How does a small protein hold on to a surface that mixes positive charge with aromatic rings? This site on a ComF family protein from Porphyromonas offers arginines and lysines alongside histidines and tyrosines, and a binder must cover them while compensating for the water it strips from their polar groups. Every structure here is modelled, and every effect on binding is a computational judgment of the interface, with nothing measured.

The target: MSIRTYRYVPPRRWQTYLKACLEILYPQYCPVCHHLLAPEMEGICPDCLLSLPLYHDKLLHAADRLEGGVFPFDQLLAGYQFSRNNAVQEVVHSIKYQRNRALGITLGRVLAHRFALSPARYDLLIPIATHPKREALRGYNQAEAIARGVSMASGIPVAKETLIRNGRHSQTMLGREDRLRSMVGAFSLSRDVPAEGSRLLLVDDVLTTGATLVAAADTLALTAPESLTALVLAVDE

The starting design, a 71-residue minibinder with two helices: EDYDLDDIDDMFEFSDEVLENAGSGIFAAMNKIKRSGNDSPAKKEILKILNKALKAVDKALEELDELRERQ

Structure prediction before any mutation:
Amino acid sequence: MSIRTYRYVPPRRWQTYLKACLEILYPQYCPVCHHLLAPEMEGICPDCLLSLPLYHDKLLHAADRLEGGVFPFDQLLAGYQFSRNNAVQEVVHSIKYQRNRALGITLGRVLAHRFALSPARYDLLIPIATHPKREALRGYNQAEAIARGVSMASGIPVAKETLIRNGRHSQTMLGREDRLRSMVGAFSLSRDVPAEGSRLLLVDDVLTTGATLVAAADTLALTAPESLTALVLAVDE
Amino acid sequence: EDYDLDDIDDMFEFSDEVLENAGSGIFAAMNKIKRSGNDSPAKKEILKILNKALKAVDKALEELDELRERQ
Repeated sequence: MSIRTYRYVPPRRWQTYLKACLEILYPQYCPVCHHLLAPEMEGICPDCLLSLPLYHDKLLHAADRLEGGVFPFDQLLAGYQFSRNNAVQEVVHSIKYQRNRALGITLGRVLAHRFALSPARYDLLIPIATHPKREALRGYNQAEAIARGVSMASGIPVAKETLIRNGRHSQTMLGREDRLRSMVGAFSLSRDVPAEGSRLLLVDDVLTTGATLVAAADTLALTAPESLTALVLAVDE
Repeated sequence: EDYDLDDIDDMFEFSDEVLENAGSGIFAAMNKIKRSGNDSPAKKEILKILNKALKAVDKALEELDELRERQ
């Protein structure tokens, strides 16, 4: 059986040696089986990756299956089924609490291949913004890591600074743009505003109630996109 | 960090930091326990208790975000 390293962009030779040296000092373990990872395994062993419970594909078309009334997306693409005590829960917790950015990137690449994402079909990846303090504590944004992995495999660019999460100082910025950002609630538009008619992929890690995704979609609607698709790593029902 | 708890934004930031640190601590403890060679029957029960606590942190962070969005 061939190793599925082809789904990962191999690092340059010196980076491979450096990573191996660091892993002797700082070992990496698979979040599912807890075995030591070889240097070429980026965050999860191949067998555990293949065993992750998939979200049922026929449900990915159902806008009416997303709870909460108005569904502001043309489509929902979801990779995995998050449930109590399953392997996907371990993966999500590793990304969230163990700060496993490499795993987020790996799974983004897998999602890009699974859904055949390409620049022929989508123009921009927009990761959901997190609160700056939370990002600082974690050292990264989970949605951005996933979006980066999708970008690396698909070639769709990431517009990291399209959305910002509102805080106190954001609401005190002056002008019409600041007032518009406040009117949309949890998110404001900032830099990298998509061109009108763009086909947008809004990226998040876990879909629960959908409230955060809807709030971000309402903000992005102000840019008059041609289409808006939600792409999530997992659905928590 | 110095929080002014008379400021609602700081109250959210403080609560978020506390919950984030709790989640990280619980998950780190669970991983250390999972990797131990101890075969005690209590190991599985301890992990179950800690996982329940971690799920409560997940839910609390989500509810905090939803409350913040309504402000």

Substitutions are always in the binder, and the partners they contact are in the target. Each design is compared with the baseline, the best design so far.

## Position 66

Q: Binder Glu66 hydrogen-bonds to target Thr209. Does glutamine in place of Glu66 improve or worsen binding?

A: Neither; the prediction is neutral, and the baseline stands. Gln66 finds no stable partner, which suggests that the hydrogen bond contributes little.

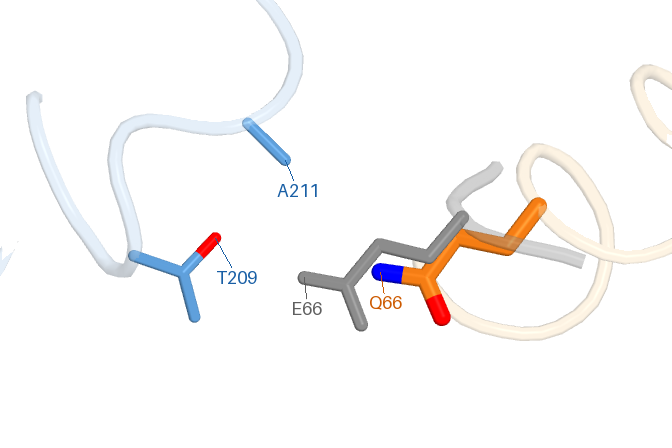
Glutamine in place of Glu66 near target Thr209 and Ala211, with the old side chain gray, the new one orange and target residues blue. These views use one predicted model apiece and draw its polar contacts as dashes; the text follows the consensus of the predictions, so the two can differ.

## Positions 9 and 20

Q: Binder Asp9 rests on target Arg168, while Glu20 lies against Leu137 and forms salt bridges with Arg134 and Arg138. Does glutamate in place of Asp9, with glutamine in place of Glu20, raise binding?

A: It doesn't; predicted binding is flat, and neither is kept. Glu9 only grazes the target, and Gln20 hydrogen-bonds to Arg138, perhaps partly making up for the lost salt bridges.

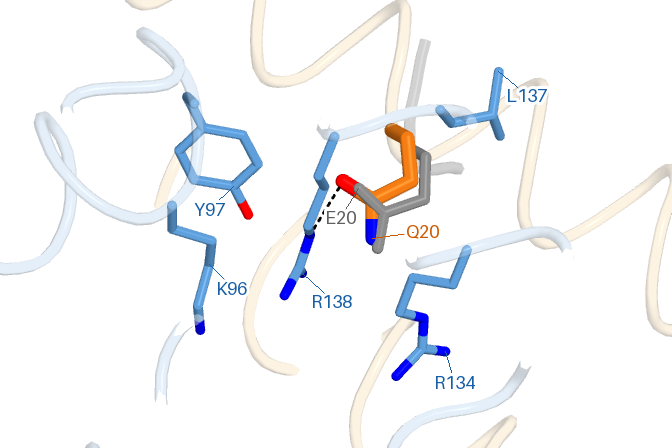
Glutamine in place of Glu20, with target Arg134, Leu137 and Arg138.

## Position 23

Q: Binder Gly23, in the first helix, just brushes target Tyr97. Is tyrosine in place of Gly23 worth it?

A: Probably not; binding is predicted to fall, so glycine stays. The complex cannot be modelled reliably, but a plausible reason is that the helix passes too close to Tyr97 to admit a ring.

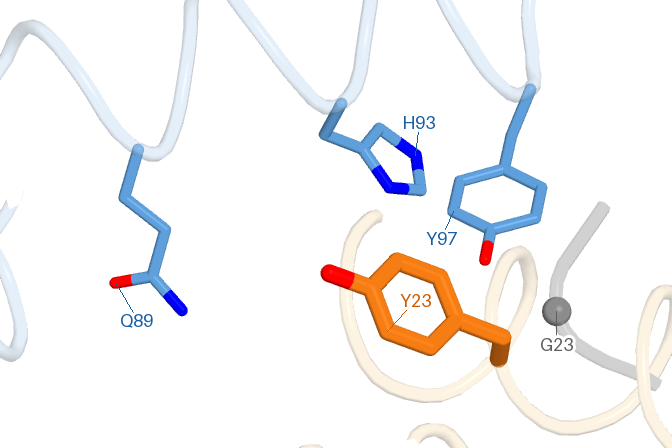
Tyrosine in place of Gly23, with target Gln89, His93 and Tyr97.

## Position 35

Q: Binder Arg35 lies against target Tyr29. With valine in place of Arg35, does the design retain, exceed or fall short of the baseline's binding?

A: It is predicted to retain it, and the baseline is unchanged. Val35 meets target His34 instead, apparently an even trade.

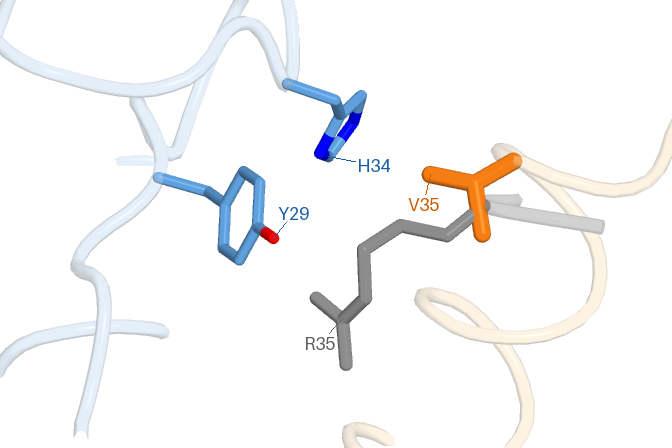
Valine in place of Arg35, with target Tyr29 and His34.

## Position 69

Q: Near the end of the second helix, binder Glu69 forms a salt bridge with target Arg165 and touches Ala186. Does aspartate in place of Glu69 weaken or strengthen the grip?

A: It greatly strengthens the predicted grip, and this becomes the baseline. Asp69 keeps the same partners. Elsewhere, binder Leu61 meets target Tyr97, and Ile8 replaces Asp9 against target Arg168. The shorter side chain may let the helix sit better, though the local contacts do not explain so large a gain.

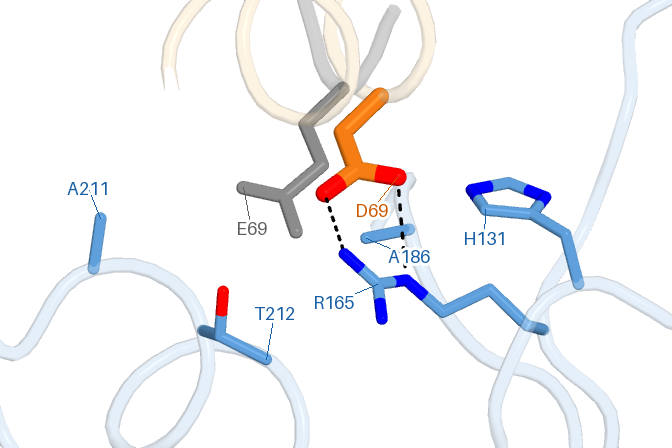
Aspartate in place of Glu69, with target His131, Arg165 and Ala186.

## Position 16

Q: Binder Asp16 sits against target Arg134 in a salt bridge. Does tryptophan in place of Asp16 improve or worsen binding?

A: Neither; it looks neutral in the model and is not adopted. Trp16 rests on Arg134, while other contacts come and go. Laying a ring against arginine may roughly repay the lost charge pairing.

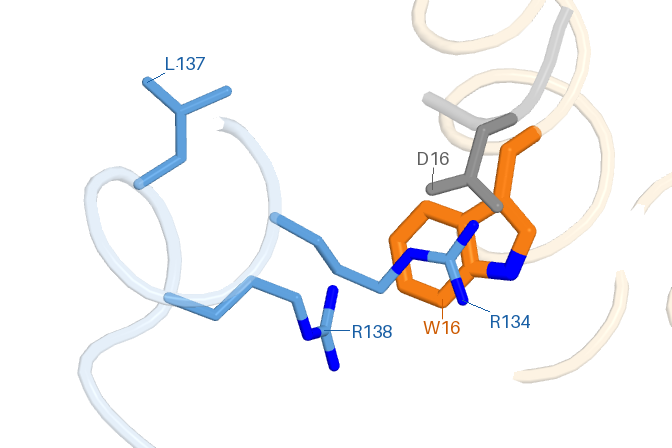
Tryptophan in place of Asp16, with target Arg134, Leu137 and Arg138.

## Position 27

Q: Binder Phe27 nestles among target His93, Ser94, Tyr97 and Gln98. Does tyrosine in place of Phe27 raise binding?

A: It doesn't; computed binding is level, so phenylalanine stays. Tyr27 keeps those neighbours and hydrogen-bonds to the backbone of target Glu90, which may only offset the cost of taking its hydroxyl out of water.

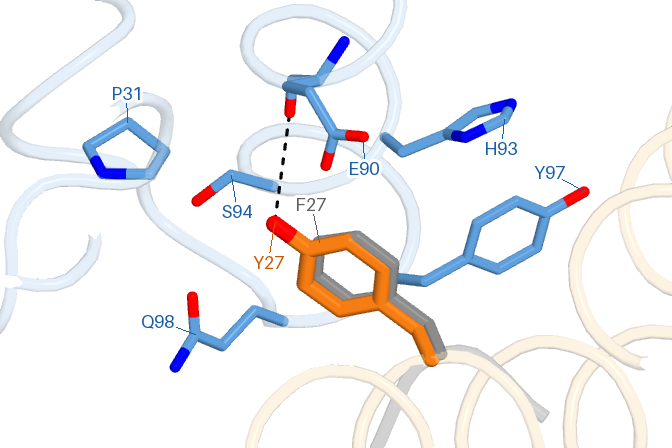
Tyrosine in place of Phe27, with target Glu90, His93 and Tyr97.

## Positions 68 and 69

Q: Binder Arg68 leans on target His131, and Asp69 pairs with target Arg165. Are serines in place of Arg68 and Asp69 worth it?

A: Probably not; predicted binding falls steeply, and both are dropped. Ser68 touches target Arg168, while Ser69 loses the salt bridge and only skims the surface. New salt bridges to Arg168 do not compensate. Losing the pairing with Arg165 is a likely cause, but the two substitutions cannot be separated.

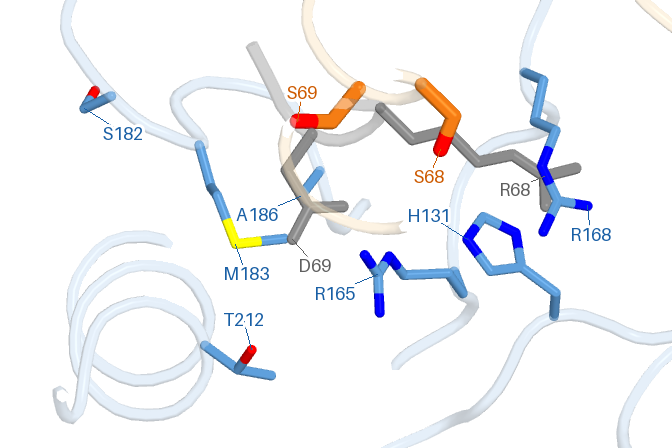
Serines in place of Arg68 and Asp69, with target His131, Arg165 and Arg168.

## Position 55

Q: Binder Lys55, in the second helix, makes only glancing contact with target Phe82, Gln89, His93 and Asp236. With asparagine in place of Lys55, does binding match, exceed or fall short of the baseline?

A: It exceeds it in the prediction, giving a new baseline. Asn55 hydrogen-bonds to Gln89. A short amide probably suits this partner better than a long, flexible lysine does.

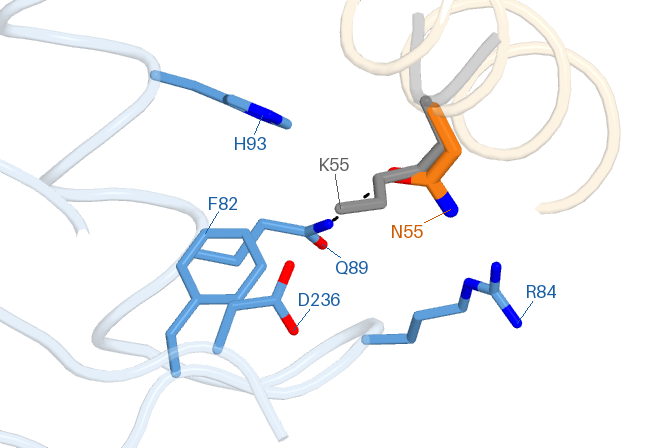
Asparagine in place of Lys55, with target Phe82, Gln89 and His93.

## Positions 17 and 69

Q: Binder Glu17 touches target Leu137, and Asp69 bridges to target Arg165. Does lysine in place of Glu17, with glycine in place of Asp69, weaken or strengthen the grip?

A: It weakens the modelled grip, so neither is kept. Lys17 still touches Leu137, but Gly69 scarcely reaches target Ala186, and binder Asp65 swaps target Arg134 for Arg165. The missing carboxylate may be responsible, though a lysine near this positive surface could also hurt.

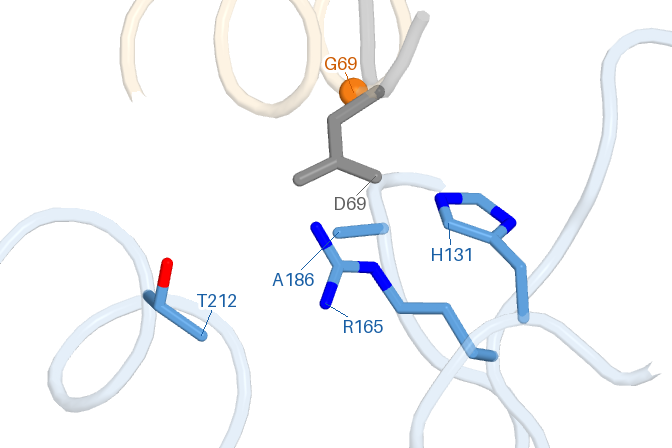
Glycine in place of Asp69, with target Arg165 and Ala186.

## Position 27 again

Q: Binder Phe27 still sits among target His93, Ser94, Tyr97 and Gln98. Does tryptophan in place of Phe27 improve or worsen binding?

A: Neither, by the prediction, and the baseline holds. Trp27 contacts the same residues. This patch seems to accept all three aromatic side chains without rewarding extra size.

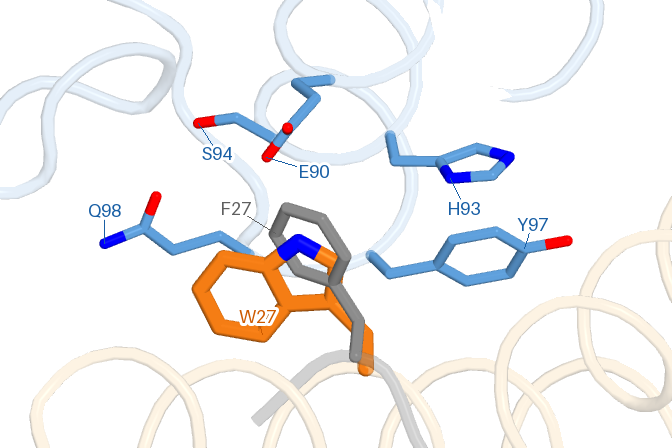
Tryptophan in place of Phe27, with target His93, Ser94, Tyr97 and Gln98.

## Positions 13 and 16

Q: Binder Glu13 rests on target Lys133, and Asp16 pairs with target Arg134. Does aspartate in place of Glu13, with tyrosine in place of Asp16, raise binding?

A: It does in the model, and both enter the baseline. Asp13 stays on Lys133, while Tyr16 spreads across target His131, Lys133 and Arg134. Binder Glu20, Leu61 and Asp65 also gain packing nearby. Broader coverage may explain the gain, but neither substitution is tested alone, and the neutral result with tryptophan warns against crediting just any ring.

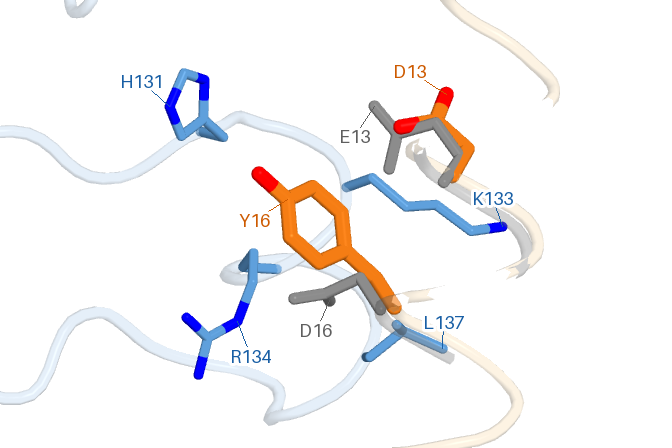
Aspartate in place of Glu13 and tyrosine in place of Asp16, with target His131, Lys133 and Arg134.

## Position 41

Q: Binder Pro41, early in the second helix, has no lasting contact with the target. Is glutamate in place of Pro41 worth it?

A: Not for binding; no change is expected, and proline stays. Glu41 also lacks a partner, so it probably lies too far away to matter.

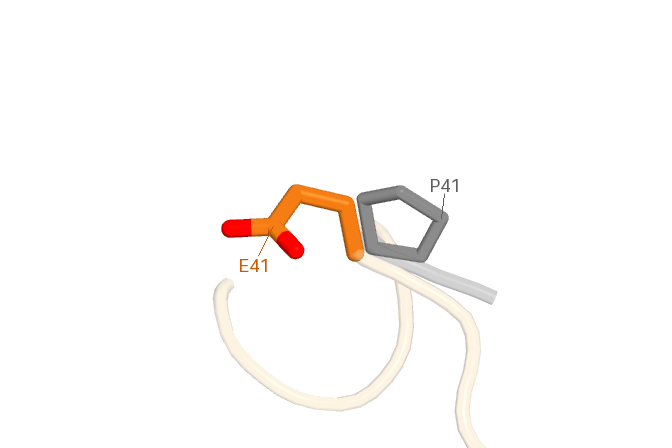
Glutamate in place of Pro41, with no target residue close enough to draw.

## Position 62

Q: Binder Glu62 touches and hydrogen-bonds to target Thr208. With glutamine in place of Glu62, does the design retain, exceed or fall short of the baseline's binding?

A: It retains it, as computed, and the baseline stands. Gln62 makes the same contacts, suggesting that Thr208 is served by a polar partner whether charged or not.

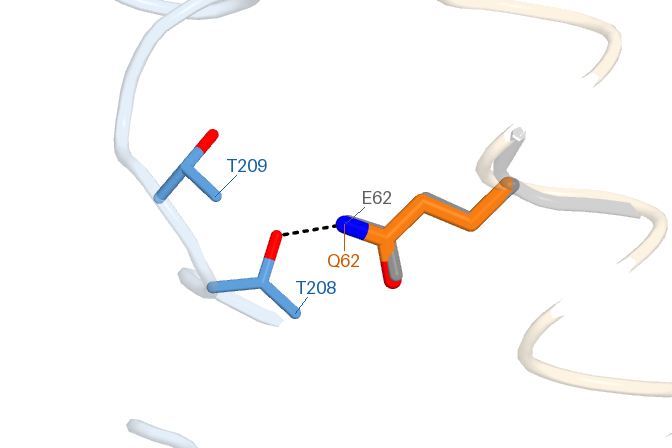
Glutamine in place of Glu62, with target Thr208 and Thr209.

## Positions 34 and 69

Q: Binder Lys34 touches target His34 and forms a salt bridge with Glu90. Binder Asp69, besides its contacts with Arg165 and Ala186, now hydrogen-bonds to target His131. Does phenylalanine in place of Lys34, with proline in place of Asp69, weaken or strengthen the grip?

A: It sharply weakens the predicted grip, and both are discarded. Phe34 stays against target His34, and Pro69 meets Met183 and Ala186, but the salt bridges and hydrogen bond vanish. Those losses, and proline's tendency to disturb a helix, may all contribute; neither substitution can be blamed alone.

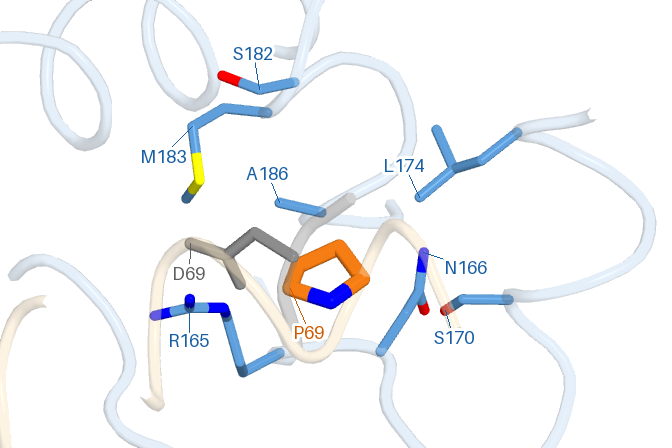
Proline in place of Asp69, with target Arg165, Met183 and Ala186.

## Position 55 again

Q: Binder Asn55 hydrogen-bonds to target Gln89. Does phenylalanine in place of Asn55 improve or worsen binding?

A: Neither; predicted binding is similar, so asparagine stays. Phe55 gives up the hydrogen bond and lies against target Phe82 and Arg84. Either kind of definite contact may serve here, where lysine only brushes the surface.

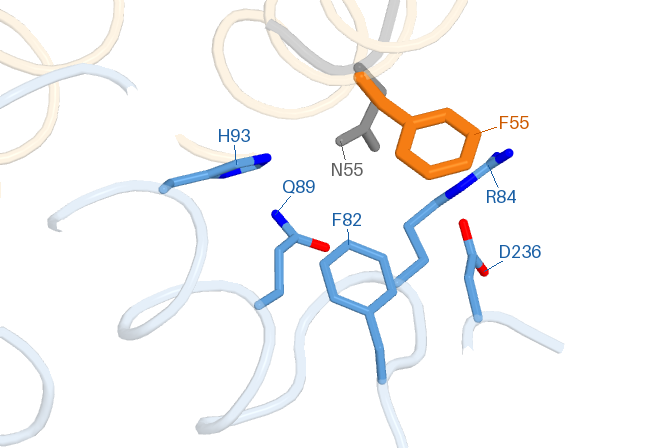
Phenylalanine in place of Asn55, with target Phe82, Arg84 and Gln89.

## Position 23 again

Q: Binder Gly23 makes only faint contact with target Tyr97. Does valine in place of Gly23 raise binding?

A: It doesn't; it lowers predicted binding and is not kept. Val23 presses on Tyr97 and binder Asn31 gains a hydrogen bond to target Gln98, but binder Leu54 loses Tyr97 and Asn51 loses its bond to target Gln89. As with tyrosine, added bulk probably disturbs the fit.

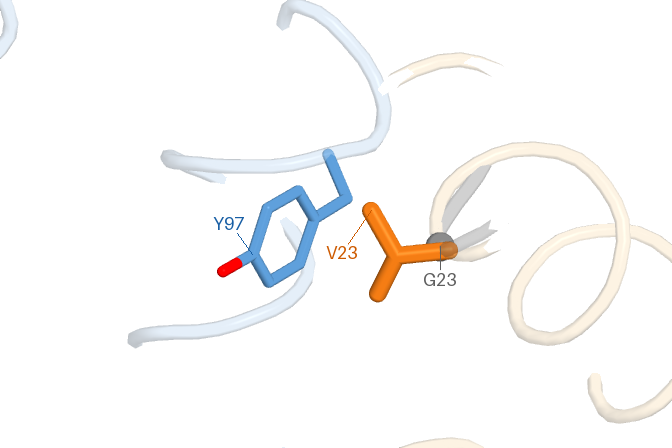
Valine in place of Gly23, with target Tyr97.

## What the target wants

The best design carries Asp13, Tyr16, Asn55 and Asp69. It is predicted to bind far better than the start, with a confidently modelled interface.

Its sequence: EDYDLDDIDDMFDFSYEVLENAGSGIFAAMNKIKRSGNDSPAKKEILKILNKALNAVDKALEELDELRDRQ

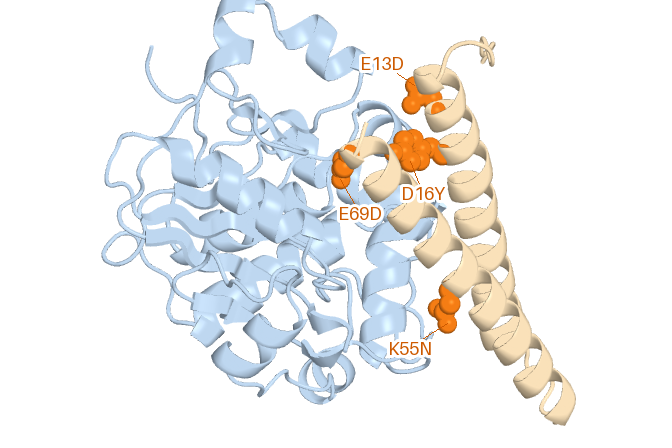
The final complex, with the target pale blue, the binder pale orange and side chains that differ from the start as orange spheres.

The predictions favor, above all, a short acid at binder position 69, facing target Arg165. They also favor Asp13 and Tyr16 together against target His131, Lys133 and Arg134, and asparagine or phenylalanine over lysine at 55. Around target His93 and Tyr97, the modelled interface rests on an aromatic ring at binder position 27, with glycine at 23. Binder Leu54 and Asp58 also contact that patch, and Asp65 pairs with target Arg134, though none of these three is varied.

The predictions tolerate the substitutions tried at binder positions 35, 41, 62 and 66, and the pair at 9 and 20. They argue against bulk at 23 and against giving up the acid at 69: every design lacking it fares worse, although each also carries a second substitution.